Our target today is a VOC family protein from Pseudomonadota, and our binder is a nanobody; residues are counted straight along each chain as shown.

Target: MNLIAHVEIPATDLNRAMGFYSAVFGVNFGDIVTIHDNKMAYFPFEEGQDGASGALVQGDVYVPTRDGAIIYLSVQDIDDVLANAVAHGSTVLFPKTPLNESSFVAEIADSEGNRIAIQSI

Starting binder: QVQLVESGGGLVQAGDSLRLSCAASGLTVPLFKMGWFRQAPGREREFVASIGDSGSTRYGTDSVKGRFAISRDNAKNTMYLQMNSLKPEDTAVYYCAAASYGPGGDVELYWGQGTQVTVSS

Here is the predicted structure of the unmutated complex.
Amino acid sequence: MNLIAHVEIPATDLNRAMGFYSAVFGVNFGDIVTIHDNKMAYFPFEEGQDGASGALVQGDVYVPTRDGAIIYLSVQDIDDVLANAVAHGSTVLFPKTPLNESSFVAEIADSEGNRIAIQSI
Amino acid sequence: QVQLVESGGGLVQAGDSLRLSCAASGLTVPLFKMGWFRQAPGREREFVASIGDSGSTRYGTDSVKGRFAISRDNAKNTMYLQMNSLKPEDTAVYYCAAASYGPGGDVELYWGQGTQVTVSS
Repeated sequence: MNLIAHVEIPATDLNRAMGFYSAVFGVNFGDIVTIHDNKMAYFPFEEGQDGASGALVQGDVYVPTRDGAIIYLSVQDIDDVLANAVAHGSTVLFPKTPLNESSFVAEIADSEGNRIAIQSI
Repeated sequence: QVQLVESGGGLVQAGDSLRLSCAASGLTVPLFKMGWFRQAPGREREFVASIGDSGSTRYGTDSVKGRFAISRDNAKNTMYLQMNSLKPEDTAVYYCAAASYGPGGDVELYWGQGTQVTVSS
């Protein structure tokens, strides 16, 4: 059993964050869901696929930071994601670096100020 | 330094086609990504399409993907956008953009001055 079941990325402005992740990562969010005064936008999730479920979340305890846990998002084209991030006002926090013979990692700042890692498949 | 020069814009009627070109010069390092953005009066700049140095492509919306085709000639450092079945909603200034890796692995983003495309009904 994989220990990580779900991750949540804090957002100060949920609509801004949804726009950033849609533009940079090409994901389509569903409707915003409100749970106990927290607004949530879930990343697409399919059982049987690799990875955990996740959401962008706006709420009192969801404070963006560069100093927290580093979440790795899987991407097909790391160069594309890095270019899109910078085109949408982001910065590269850790440069494109080989992980192994066929994959790379990097880190960016998202629209909310979080440090987000990306890993090519 | 790197200069991007767009050409091929103009005034056309709905249903017409146009081909935009973007020529890059002043390169000291490869451009790993080139793309097109557009901006209509009073609206935010919108992603249209991009293409990597390996030929991989990305499109902003399904409507654009079905009508526009991006291509790239790496030997000439020139990118093209074939726009078919043009609609008045496509009226905008079209900007060429390109990305290179700078010192320390930062992404450097370059913009052209833009070319006007006007589609009359």

Every structure and every binding outcome I describe comes from a structure prediction model; nobody has measured any of it in an assay.

The first step makes two substitutions in the binder, R58T in CDR2 and G105W in CDR3. Under R58T with G105W, predicted affinity for the target goes down, and by a lot. In the starting design, Arg58 forms a salt bridge with the target's Asp80 and hydrogen-bonds to the backbone of Ala23, while Gly105 only grazes Val92 and Pro95. With both changes in place, the model finds no placement it trusts. Threonine is shorter and uncharged, so it can't replace that salt bridge, which may be part of the trouble. The tryptophan arrives at the same time, though, so we can't divide the blame. The starting design remains the running best.

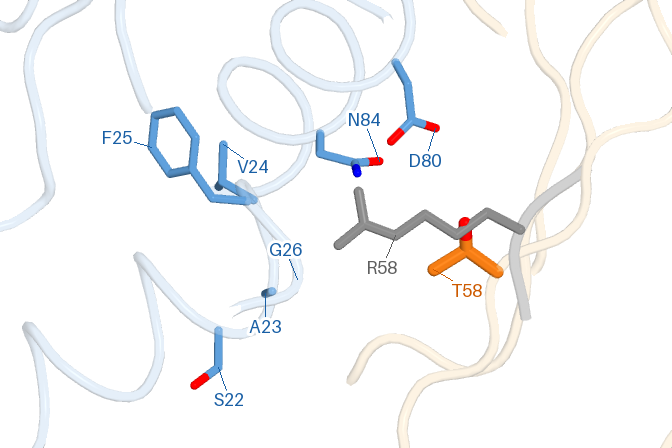
R58T in close-up, with the old side chain in gray, the new one in orange and the target's residues, including Ala23, Asp80 and Asn84, in blue. Here and below, any dashes link polar atoms that lie close in one sampled model; the description keeps to bonds found in a majority of the models.

Next comes a single substitution in CDR3, Y101I. I'd call Y101I a loser for binding the target, with a large predicted drop. Tyr101 hydrogen-bonds to the target's Asp79 and packs against Asp79 and Leu82, on one of the target's helices. Isoleucine is greasy enough for Leu82 but has no polar group to offer Asp79, a likely reason for the loss. The model gives no reliable pose for the variant, so its new contacts can't be read. The running best is unchanged.

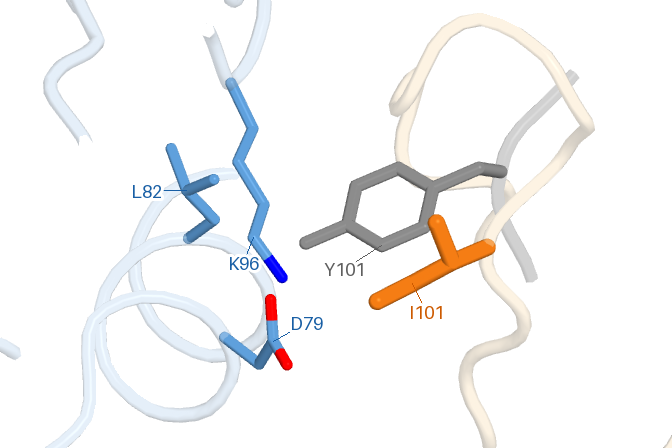
Y101I in close-up, with the target's Asp79, Leu82 and Lys96.

Still in CDR3, we try D106V. Should the binder carry D106V, its affinity for the target is predicted to fall, again heavily. That is hard to explain from the contacts: Asp106 makes only slight contact with the target's Val92, and a valine there might look harmless. Yet the model loses confidence in the whole arrangement. I'd leave the cause open, and we go on from the starting design.

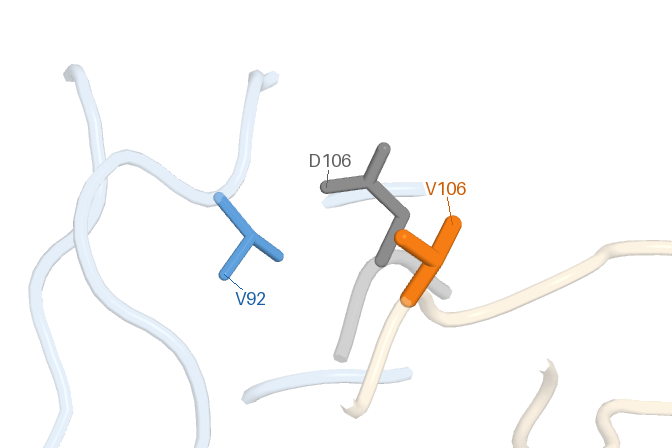
D106V in close-up, with the target's Val92.

Back to position 101, this time with Y101F. Under Y101F, predicted affinity for the target goes down, and the fall is large. This is a useful comparison, because phenylalanine keeps the aromatic ring and gives up only the hydroxyl. Tyrosine's hydrogen bond to the target's Asp79 can't be made by a phenylalanine side chain, so that polar contact probably matters here. Once more no dependable pose comes back, and the running best stays put.

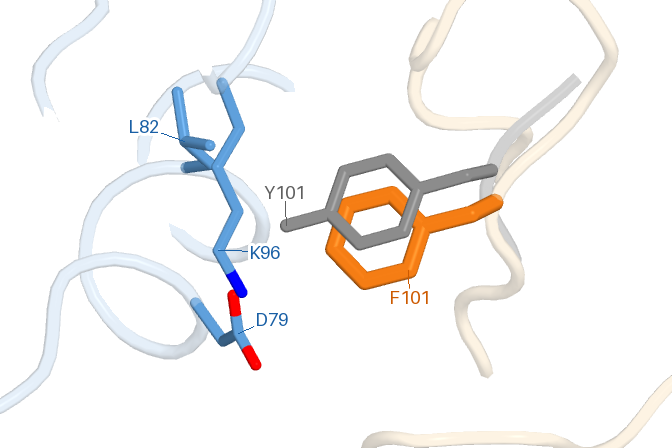
Y101F in close-up, with the target's Asp79, Leu82 and Lys96.

Now two substitutions together, K33N in CDR1 and G104D in CDR3. I'd call K33N with G104D a winner for binding the target, as a plain predicted gain. Lys33 starts with a salt bridge to the target's Asp80 and packing on Asp80 and Ala83. Asn33 swaps the salt bridge for a hydrogen bond to Asp80 and still packs on Ala83. Position 104 touches Pro95 only lightly, before and after. Elsewhere, the binder's framework residues Phe37 and Phe47 gain packing, Phe37 on the target's Ala87 and His88, Phe47 on His88. A small shift of the binder could account for that, but the pair was never separated, so neither substitution gets the credit. Both go into the new running best.

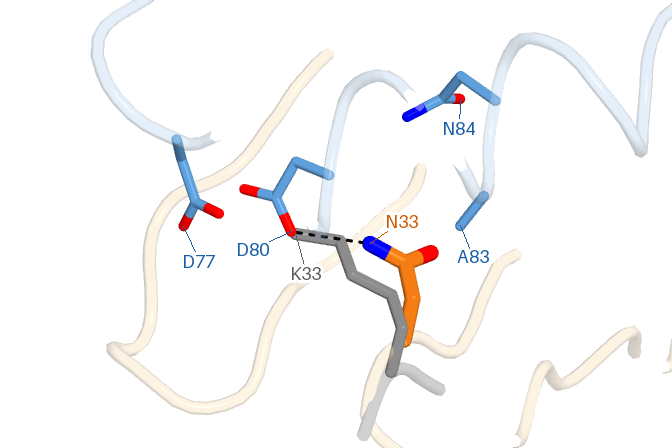
K33N in close-up, with the target's Asp77, Asp80, Ala83 and Asn84.

The next step changes two CDR3 residues, V107L and L109K. Should the binder carry V107L and L109K, its affinity for the target is predicted to fall a long way. Val107 packs on the target's Leu82, Val86 and Val92, and Leu109 packs on Val86 and Ala87, so this is a greasy patch. A charged lysine suits such a patch poorly, which is my best guess at the problem, though the leucine may contribute. The model offers no trustworthy pose. The running best keeps Val107 and Leu109.

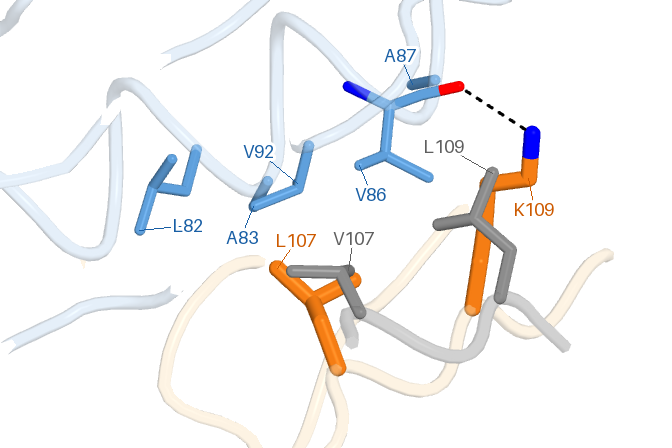
V107L and L109K in close-up, with the target's Leu82, Ala83, Val86, Ala87 and Val92.

Two more CDR3 substitutions follow, Y101V and G105R. Under Y101V with G105R, predicted affinity for the target goes down, once more by a large margin. Valine loses both the ring and the hydroxyl that Tyr101 brings to the target's Asp79 and Leu82. Gly105 has only a faint contact with Pro95, and what arginine does there is unknown, since the pose can't be trusted. The missing tyrosine is a plausible culprit, not a proven one. The running best carries on.

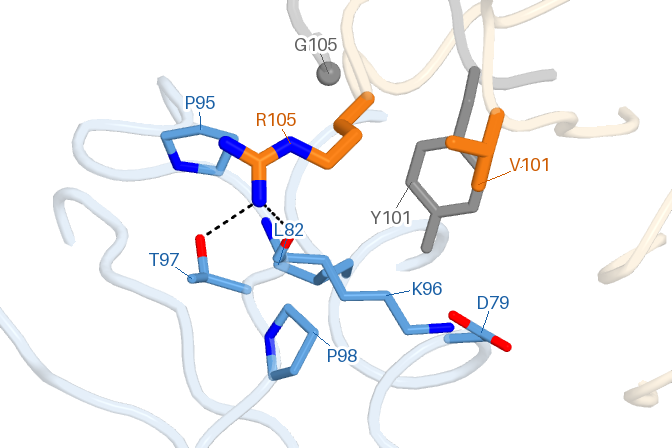
Y101V and G105R in close-up, with target residues including Asp79, Leu82, Pro95 and Lys96.

We move to CDR2 for S56Y. I'd call S56Y a winner for binding the target, a plain predicted improvement. Ser56 makes one hydrogen bond to the target's Asp80. Tyr56 gives that up and packs across Gln76, Asp77 and Asp80, where the loop runs into the helix. The larger aromatic surface probably more than pays for the lost bond. Around it, the binder's Ser50 picks up a hydrogen bond to Asp80, while Asn33 loses its own and Phe47 lets go of His88. S56Y joins the running best.

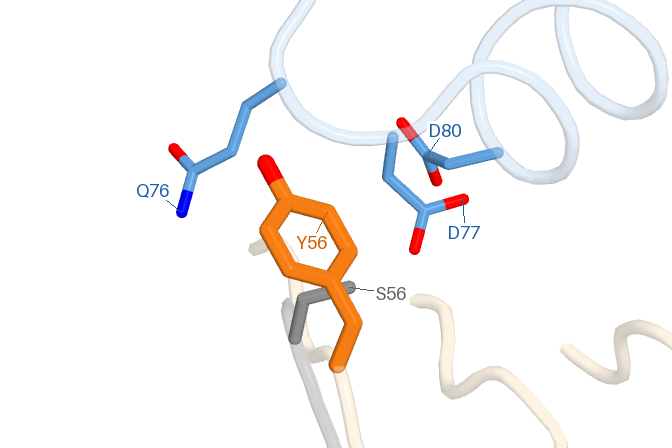
S56Y in close-up, with the target's Gln76, Asp77 and Asp80.

Then a pair, F32Y in CDR1 and Y101L in CDR3. Should the binder carry F32Y and Y101L, its affinity for the target is predicted to fall sharply. Phe32 packs on the target's Asp79 and Ala83, right beside Tyr101's contacts. Leucine can't supply the hydrogen bond to Asp79, which may weigh heavily, but the step doesn't tell us whether Tyr32 helps or hurts. No confident placement emerges, and the running best is retained.

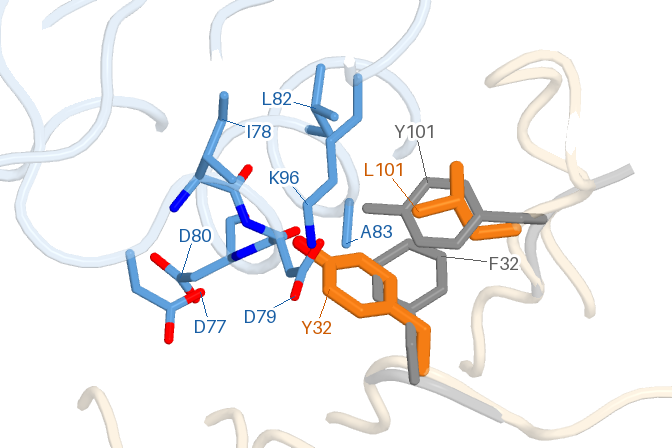
F32Y and Y101L in close-up, the variant laid onto the earlier design's pose, with target residues including Asp79, Leu82 and Ala83.

Position 101 again, with Y101N. Under Y101N, predicted affinity for the target goes down, and far down. Asparagine is polar and could in principle hydrogen-bond, but it is smaller and has no ring to pack on the target's Asp79 and Leu82. Polarity alone, it seems, isn't enough here. The pose is unreliable, and the running best doesn't move.

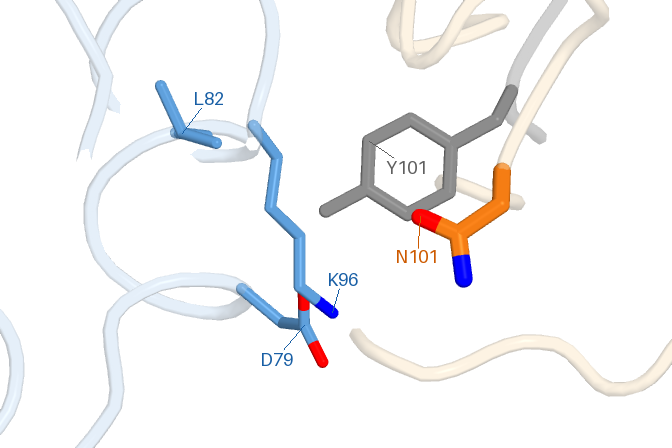
Y101N in close-up, with the target's Asp79, Leu82 and Lys96.

In CDR2, R58D reverses a charge. I'd call R58D neutral for binding the target, as far as the prediction goes. That is surprising on paper. Arg58 has its salt bridge with the target's Asp80, plus hydrogen bonds to Asn84 and the backbone of Ala23; Asp58 places a negative charge near Asp80's own. Still, it keeps the hydrogen bond to Asn84 and packs on Asp80, and Phe47 gains packing on Asn84. Those contacts may offset the charge clash. With no clear gain, the running best keeps Arg58.

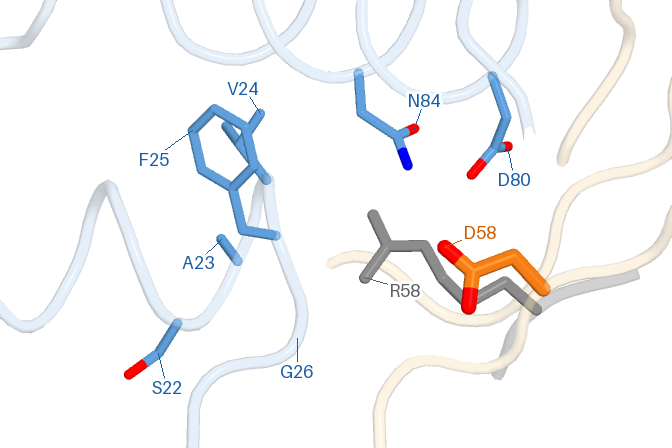
R58D in close-up, with target residues including Ala23, Asp80 and Asn84.

Another pair: S54T in CDR2 and Y101L in CDR3. Should the binder carry S54T and Y101L, its affinity for the target is predicted to fall steeply. Ser54 only brushes the target's Asp77, so the loss of Tyr101's ring and hydroxyl looks the likelier cause. That is an inference, since Y101L hasn't been tried alone. The model can't settle the pose, and the running best holds.

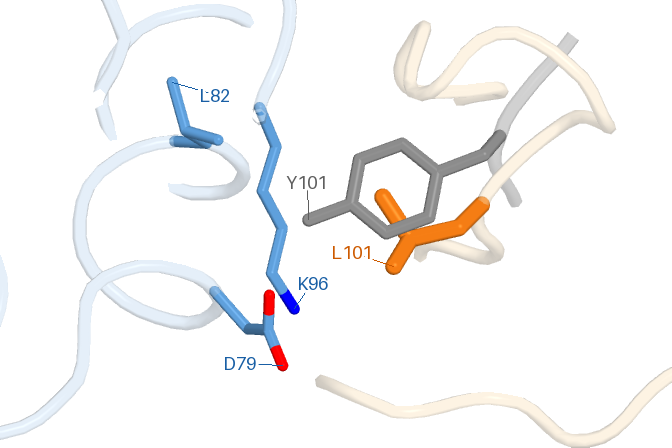
Y101L in close-up, with the target's Asp79, Leu82 and Lys96.

Y101G strips the side chain away altogether. Under Y101G, predicted affinity for the target goes down by a wide margin. Glycine has nothing to pack on the target's Asp79 or Leu82 and no side chain to hydrogen-bond with, which fits the loss. Again there's no pose to rely on, and no change to the running best.

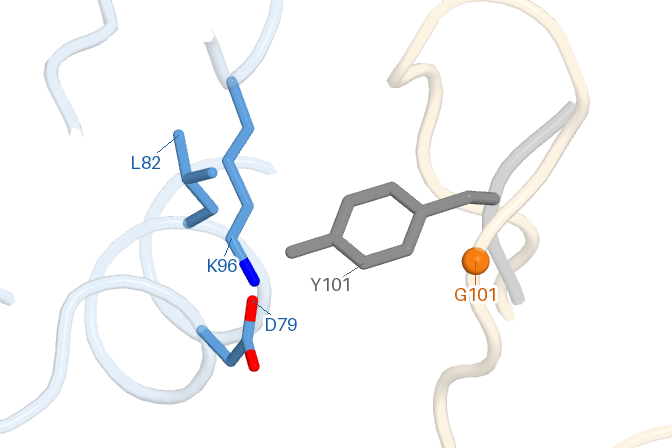
Y101G in close-up, with the target's Asp79, Leu82 and Lys96.

Back in CDR1, we try N33W. I'd call N33W a winner for binding the target, a plain gain by prediction. Asn33 has been reduced to packing on the target's Ala83. Trp33 packs on both Asp80 and Ala83 and hydrogen-bonds to Asp80, so a big aromatic residue with one polar group seems to suit this spot. In the framework, Phe47 now packs on Asn84 and Trp111 on Ala87. N33W enters the running best.

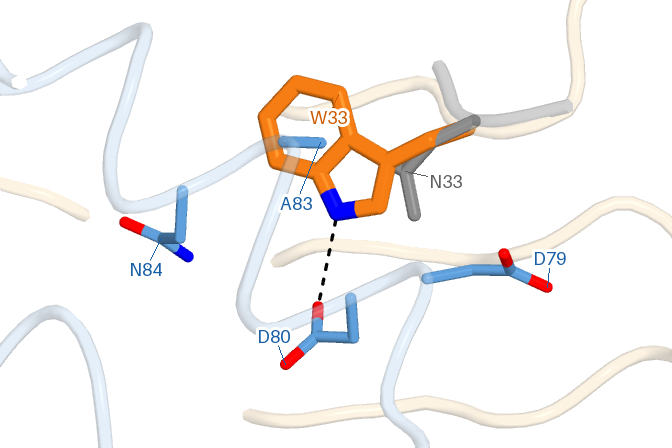
N33W in close-up, with the target's Asp79, Asp80, Ala83 and Asn84.

S50K puts a positive charge in CDR2. Should the binder carry S50K, its affinity for the target is predicted to fall badly. Ser50 hydrogen-bonds to the target's Asp80. Lys50 forms a salt bridge with Asp77 and packs on Asp80, which sounds attractive, but Tyr56 loses its packing on Gln76, Asp77 and Asp80. The longer lysine may be crowding the tyrosine out. The running best keeps Ser50.

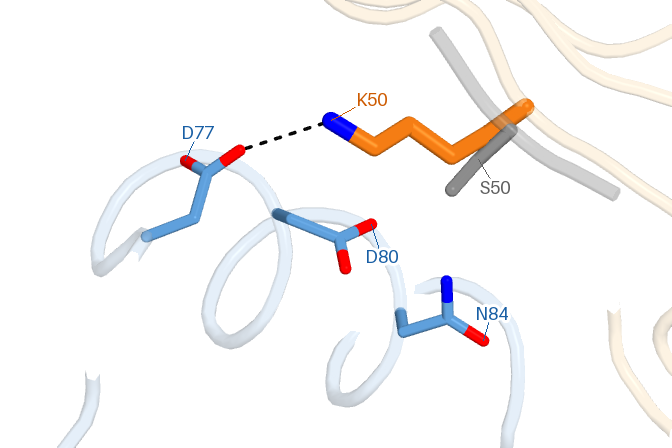
S50K in close-up, with the target's Asp77, Asp80 and Asn84.

And Y101H, in CDR3. Under Y101H, predicted affinity for the target goes down, plainly, though less drastically than with the other changes at this position. Tyr101 hydrogen-bonds to and packs on the target's Asp79; His101 has only a weak touch there. Histidine is aromatic and polar but smaller, and probably doesn't fill tyrosine's place. The running best stands.

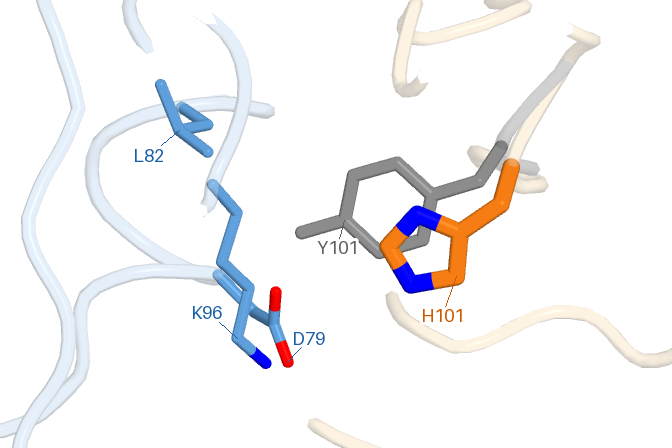
Y101H in close-up, with the target's Asp79, Leu82 and Lys96.

That leaves the overall best as the starting design plus K33W, S56Y and G104D, predicted to bind far better than the start, in a pose the model is confident about.

Final binder: QVQLVESGGGLVQAGDSLRLSCAASGLTVPLFWMGWFRQAPGREREFVASIGDSGYTRYGTDSVKGRFAISRDNAKNTMYLQMNSLKPEDTAVYYCAAASYGPDGDVELYWGQGTQVTVSS

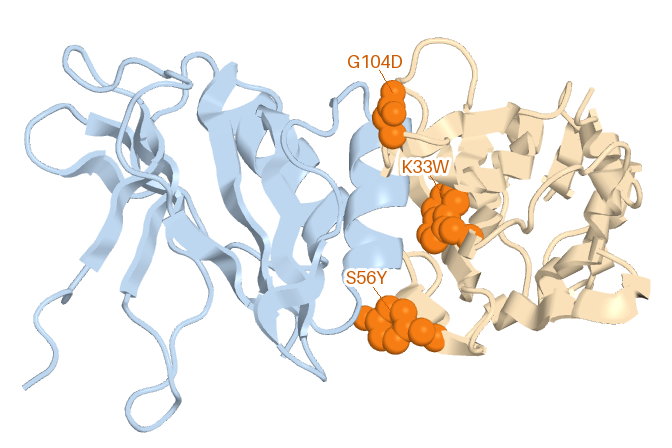
The whole final complex, with the target in pale blue, the binder in pale orange and the side chains that differ from the start as orange spheres.

So what does this target want from a binder? The predictions favor aromatic residues with a polar group along the stretch from Gln76 to Ala83. Tyrosine at 101 is the firmest lesson: every replacement tried is predicted to lose, including phenylalanine, which keeps the ring, and asparagine, which keeps some polarity. Tryptophan at 33 and tyrosine at 56 are favored for broad packing around Asp80, with a small serine at 50 beside them. Phe32 packs well on Asp79 and Ala83, but its one substitution came with another, so its importance is untested. Farther along the helix, Val86 and Ala87 call for nonpolar side chains such as Val107 and Leu109, and a lysine there is best avoided, with the caution that it was only tried in a pair. Arg58 makes good contacts, yet aspartate does about as well, so charge matching at Asp80 isn't everything. Asp106 is best left alone, even though its contacts don't say why, and G104D is unproven by itself.